The target is an HTH hxlR-type domain-containing protein from Gammaproteobacteria.

Target sequence: MINVFEYRSDCPLAKTLEAIGDRWSLIIIRDLALGAKTYSELENNPEKITTNILANRLKKLTTFSIVEKTLYQERPKRYTYGLTHKGKCLIPVLLELVKWGEEHIDNECLYPAEENQSAQG

Starting minibinder: SRERVRRVAAYVRERLGPEARAAALEILREYVRRGIRLTSSIAKLMVAYGRFLLEEERRRRAQ

Nothing here has been measured: the structures and binding outcomes are all predictions.

The first mutant is E55K, in the binder's third helix, where E55 forms a salt bridge with the target's K88. Versus the starting sequence, E55K is predicted to bind far worse. The mutant cannot be placed on the target with confidence. The likely reason is that a lysine facing another lysine turns attraction into repulsion. The starting sequence remains the working design.

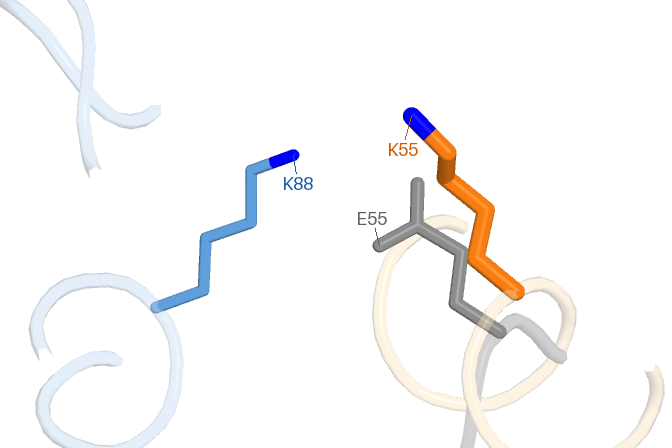
E55K beside the target's K88, with the old side chain in gray, the new one in orange and the target residue in blue. Here and below, any dashes link polar atoms that lie close in one sampled model; the text counts only contacts that most of the models share.

R37P/R59E replaces two binder arginines. R37, in a loop, forms salt bridges with the target's E102 and D106, while R59, in helix 3, lies against the target's H85 and hydrogen-bonds to it. Under this pair, the interface is expected to become weaker. P37 and E59 only graze those partners. Binder Y31 and S41 gain contact with target L95 and R30, respectively, but binder K44 ends up near the target's similarly charged K37. The lost polar contacts probably outweigh the gains, though I can't divide the cost between the replacements.

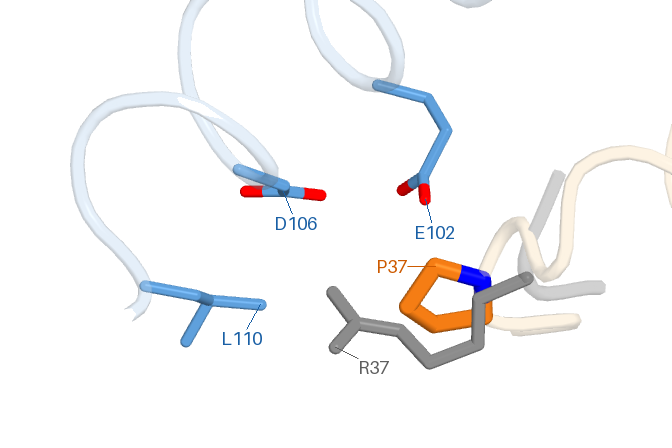
R37P with the target's E102, D106 and L110.

E56P changes a helix 3 glutamate that hydrogen-bonds to the target's H85. If I had to sum up the prediction in a word, it'd be worse. P56 makes no lasting contact, and binder R59 also lets go of H85, although binder F52 now touches it. Proline cannot reproduce the glutamate's hydrogen bond and tends to distort helices, which could explain the loss one turn away.

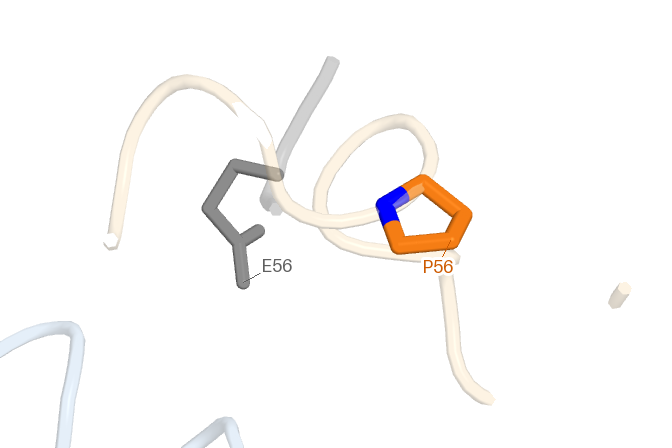
E56P, with the old binder laid onto the new pose and no target residue close enough to draw.

In I27T/Y49D, the binder's I27 in helix 2 only brushes the target's L95, while Y49 in helix 3 rests on target P92 and L95. Given these replacements, the binder is predicted to bind the target less well. No reliable bound structure emerges. I suspect the aspartate, which puts a charge where a ring covered a nonpolar surface, but T27 may contribute too.

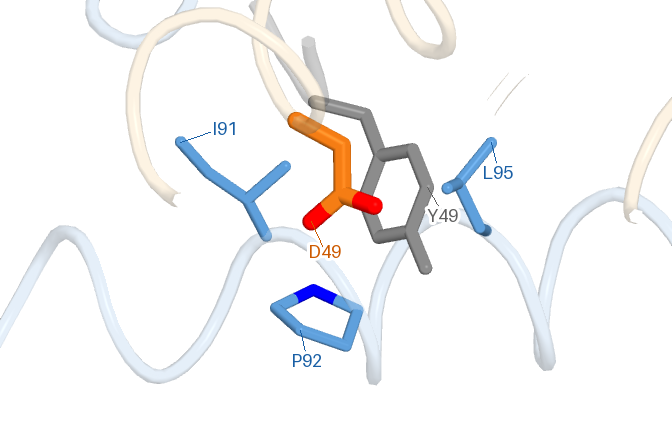
Y49D with the target's I91, P92 and L95.

Next is R34E/K44W. Binder R34, in helix 2, forms a salt bridge with the target's E103 and lies against its K99 despite their like charges. Binder K44, in helix 3, leans on target L34. Here the pair lowers predicted binding, and the bound arrangement becomes uncertain. A glutamate might suit K99 but would repel E103, and tryptophan may be too bulky beside L34. Either could be responsible.

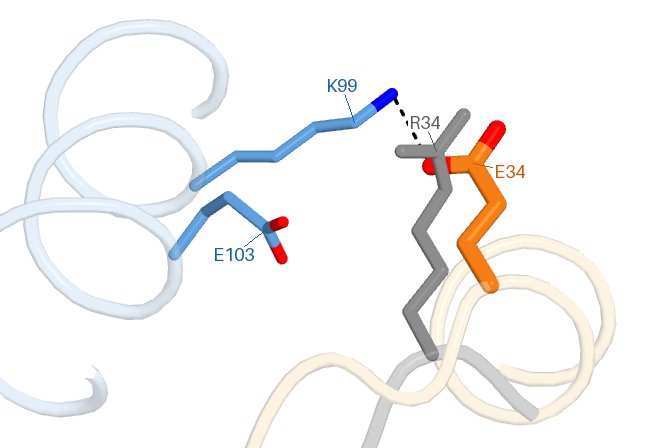
R34E with the target's K99 and E103.

Y31V alters a helix 2 tyrosine that hydrogen-bonds to the backbone of the target's L95 and sits against its V98 and K99. Versus the working design, Y31V is computed to bind far worse. There is no trustworthy pose to inspect, but valine has neither the ring's reach nor its hydroxyl, so it probably gives up both the packing and the hydrogen bond.

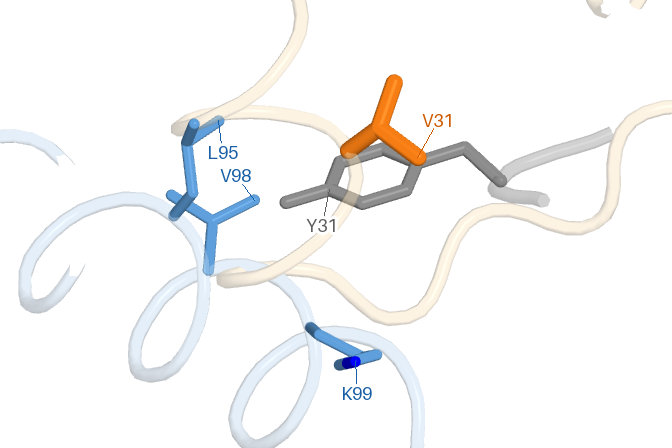
Y31V laid onto the earlier design's pose, with the target's L95, V98 and K99.

I36A/V47L changes the binder's loop residue I36, which touches target K99 and E102, and V47 in helix 3, which touches target L34. Under these replacements, the modelled interface becomes weaker. The binder's placement is left in doubt. Alanine may be too short to cover the nonpolar stems of those charged target side chains, or leucine may fit poorly against L34.

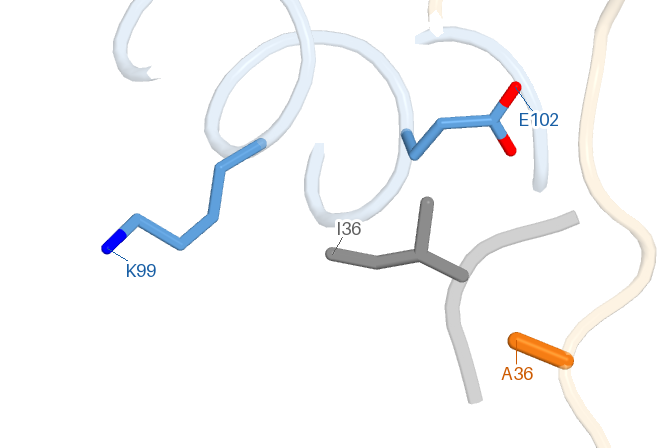
I36A laid onto the earlier design's pose, with the target's K99 and E102.

I42T falls in helix 3, where the isoleucine rests against the target's V98. In a word, the prediction is better. T42 only skims V98, and no new contact appears, so the contacts don't explain the gain. Threonine keeps isoleucine's branching near the backbone while being smaller and more polar, which may simply be easier to accommodate here. I42T joins the working design.

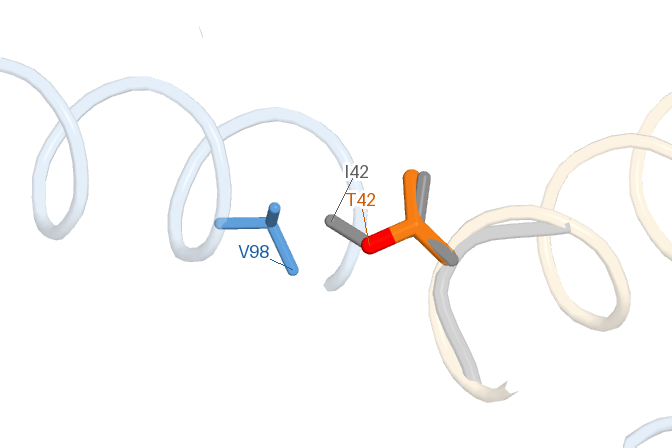
I42T beside the target's V98.

L16A/A62R changes a binder loop residue and one at the end of helix 3, neither in steady contact with the target. If the binder is given this pair, it is expected to bind far worse. The complex can no longer be modelled with confidence, and direct contacts offer no explanation. One possibility is that L16 helps hold the binder's own fold together, though an effect of R62 can't be excluded.

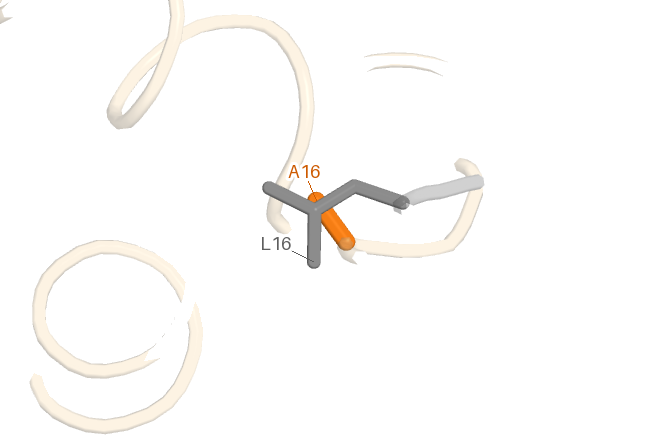
L16A, with no target residue near enough to be shown.

I36V/E56W revisits two binder positions: I36 lies against target K99 and E102, and E56 now both touches and hydrogen-bonds to target H85. Here the replacements sharply lower predicted binding. No convincing pose is found. Valine shortens the loop side chain, while tryptophan puts a large ring in place of a carboxylate, so the fit may suffer at either site or both.

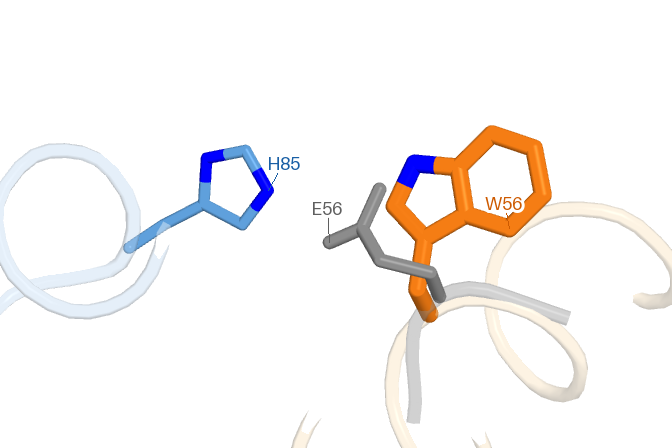
E56W laid onto the earlier design's pose, with the target's H85.

R6E/E30R reverses two binder charges. R6 in helix 1 has no steady partner on the target, while E30 in helix 2 forms a salt bridge with target K99. Versus the working design, this mutant is predicted to bind far worse. Neither new side chain holds on to the target. Binder Y31 comes away from target V98 and K99, while binder R51 gains a hydrogen bond to the backbone of target L34. In this combination, helix 2 seems to lose contacts without finding substitutes.

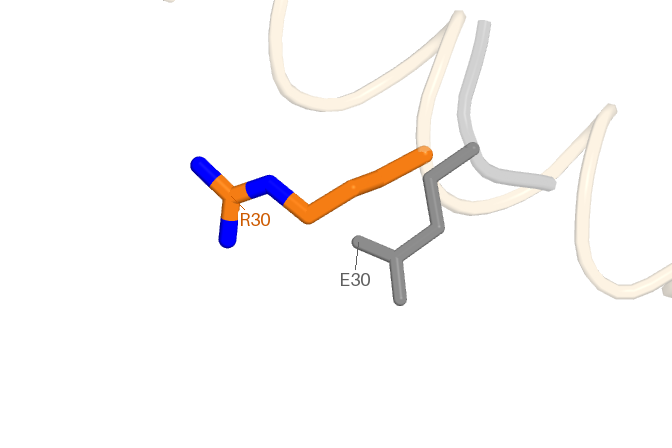
E30R, with the old binder laid onto the new pose and no target residue within drawing range.

E30R/K44G again replaces the glutamate paired with target K99, this time along with the lysine that rests on target L34. Under this pair, the computed interface becomes much weaker. Binder R30 finds no steady partner, and G44 hardly reaches L34. Binder Y31 now lies against target L95 but loses its backbone hydrogen bond there and its contacts with V98 and K99, while binder F52 picks up target H85. Glycine may also loosen helix 3, but the two replacements' effects aren't separated.

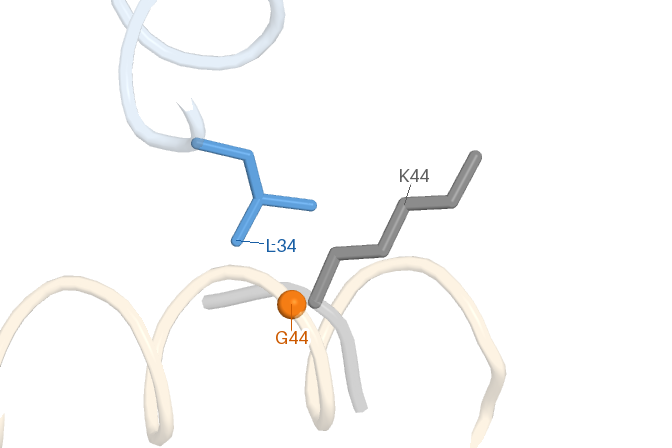
K44G beside the target's L34.

I36P changes only the loop isoleucine that lies across the target's K99 and E102. My short summary of the prediction would be far worse. The mutant has no dependable placement. Proline restricts the backbone and offers less reach, so it may reshape the loop as well as lose packing. The alanine and valine mutants fit a preference for isoleucine too, although each carries a second replacement.

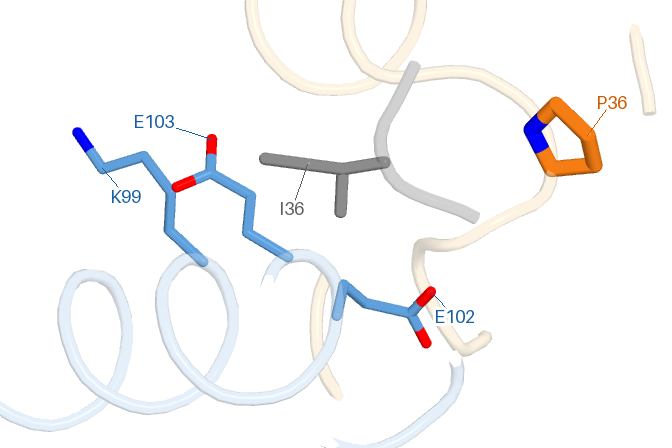
I36P laid onto the earlier design's pose, with the target's K99, E102 and E103.

V47I adds a carbon to the helix 3 side chain that touches the target's L34. Given V47I, the binder is predicted to bind worse. I47 still meets L34, but binder Y31 loses its hydrogen bond to the backbone of target L95 and its contact with V98, and binder I36 parts from target K99. Perhaps the extra bulk shifts this particular design enough to loosen contacts across the interface.

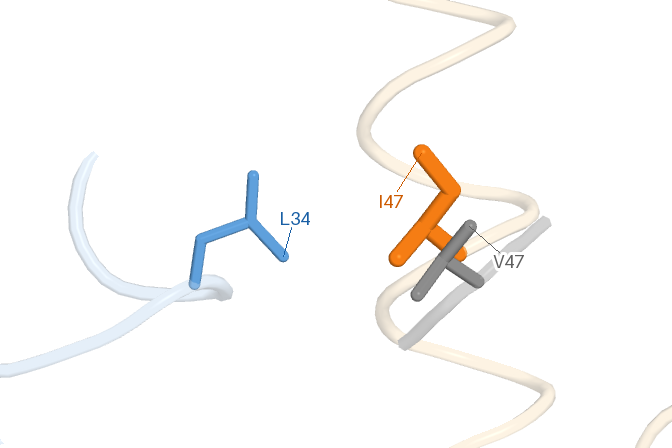
V47I beside the target's L34, with the old binder laid onto the new pose.

Y31V/K44G removes both the binder tyrosine that engages target L95, V98 and K99 and the lysine that lies on target L34. Here the pair greatly lowers computed binding, and no credible complex results. Since Y31V alone has a similar effect on the starting sequence, losing the tyrosine may be explanation enough, and this says little about the glycine.

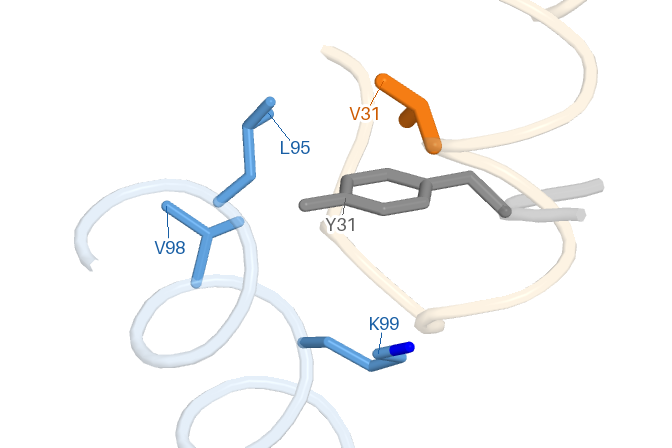
Y31V with the target's L95, V98 and K99, the mutant laid onto the earlier design's pose.

A24V/E30R makes two replacements in helix 2, where A24 has no steady target contact and E30 pairs with target K99. Versus the working design, which still carries only I42T, it is predicted to bind far better. Binder R30 forms salt bridges with target E102 and E103, hydrogen-bonds to the backbone of K99, and lies along K99 and E102. Binder Y31 leaves its old contacts with target L95, V98 and K99 to touch and hydrogen-bond to E102, and binder A48 gains contact with target L34.

The arginine makes none of these contacts in the other two E30R mutants, so context matters. V24 has no steady target contact, but might adjust the binder's internal packing so that the arginine reaches the glutamates. Alternatively, R6E and K44G may have masked its benefit. The credit goes to the pair, and both enter the working design.

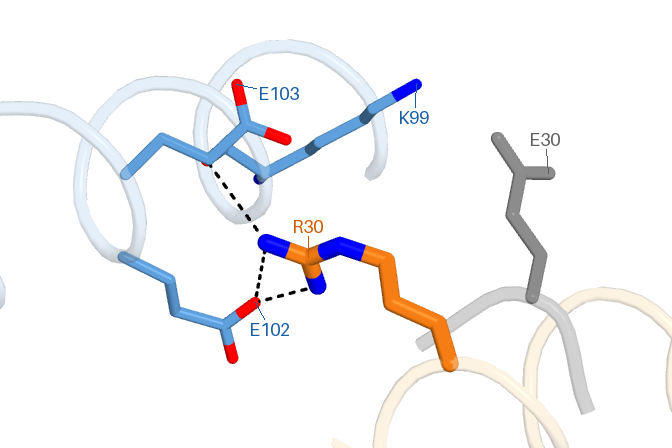
E30R with the target's K99, E102 and E103.

S41E/V47I lies in helix 3, where S41 just brushes the target's own R30 and V47 touches its L34. Under this pair, the interface is predicted to become stronger. E41 settles against target R30, and I47 keeps the L34 contact. A longer, negative side chain plausibly suits that arginine, although no salt bridge is seen. The earlier loss with V47I alone points toward E41, but helix 2 has changed since then, so neither replacement is isolated. Both are kept.

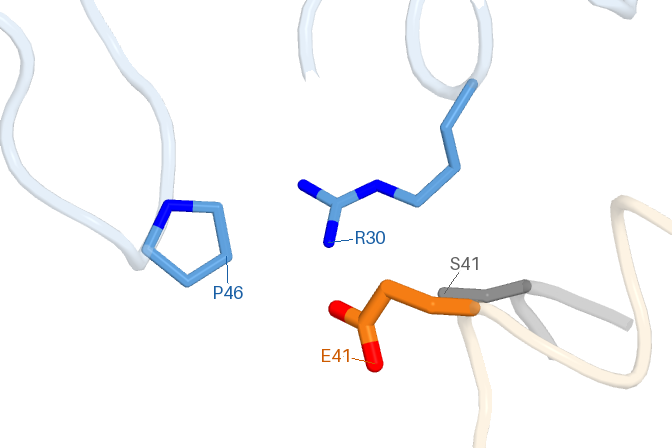
S41E with the target's R30 and P46.

The best design overall is therefore A24V/E30R/S41E/I42T/V47I. It is predicted to bind far better than the start, with a confidently modelled interface.

Final sequence: SRERVRRVAAYVRERLGPEARAAVLEILRRYVRRGIRLTSETAKLMIAYGRFLLEEERRRRAQ

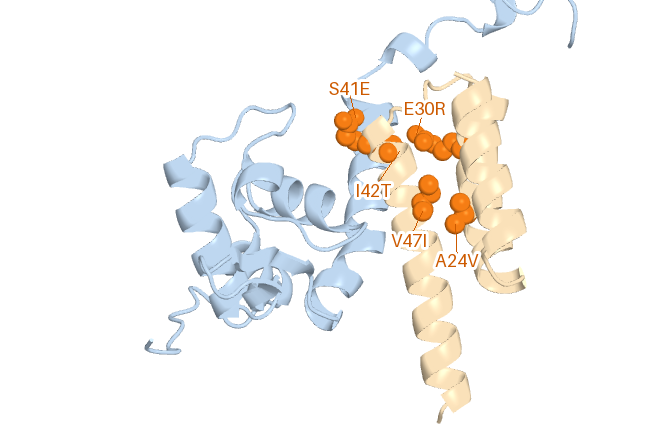
The whole final complex, with the target in pale blue, the binder in pale orange and the side chains that differ from the start as orange spheres.

For this target, the predictions favor a nonpolar helix face with complementary polar groups around it. In the binder's helix 3, L45, A48, Y49 and F52 supply aliphatic and aromatic surface for the patch that includes target A33, C89, I91, P92, L94 and L95. Binder K44 and I47 cover target L34, with the choice of valine or isoleucine at 47 unsettled, and threonine is favored over isoleucine at 42, beside target V98. At one end of that helix, binder E41 meets target R30. At the other, an acid at 55 pairs with target K88, and E56 and R59 offer hydrogen bonds to target H85.

The target's E102 and E103 are best served in these models by binder arginines at 30 and 34, a tyrosine at 31 and an isoleucine at 36, with R30 paying off only in the company of V24 among the combinations tried. The predictions argue against lysine at binder position 55, valine at 31 and proline at 36 or 56. Less directly, since the evidence comes from paired replacements, they also discourage an acid at 49, glycine or tryptophan at 44, losing the arginines at 37 and 59, and assuming that a binder residue such as L16 is free to change because it makes no steady contact with the target.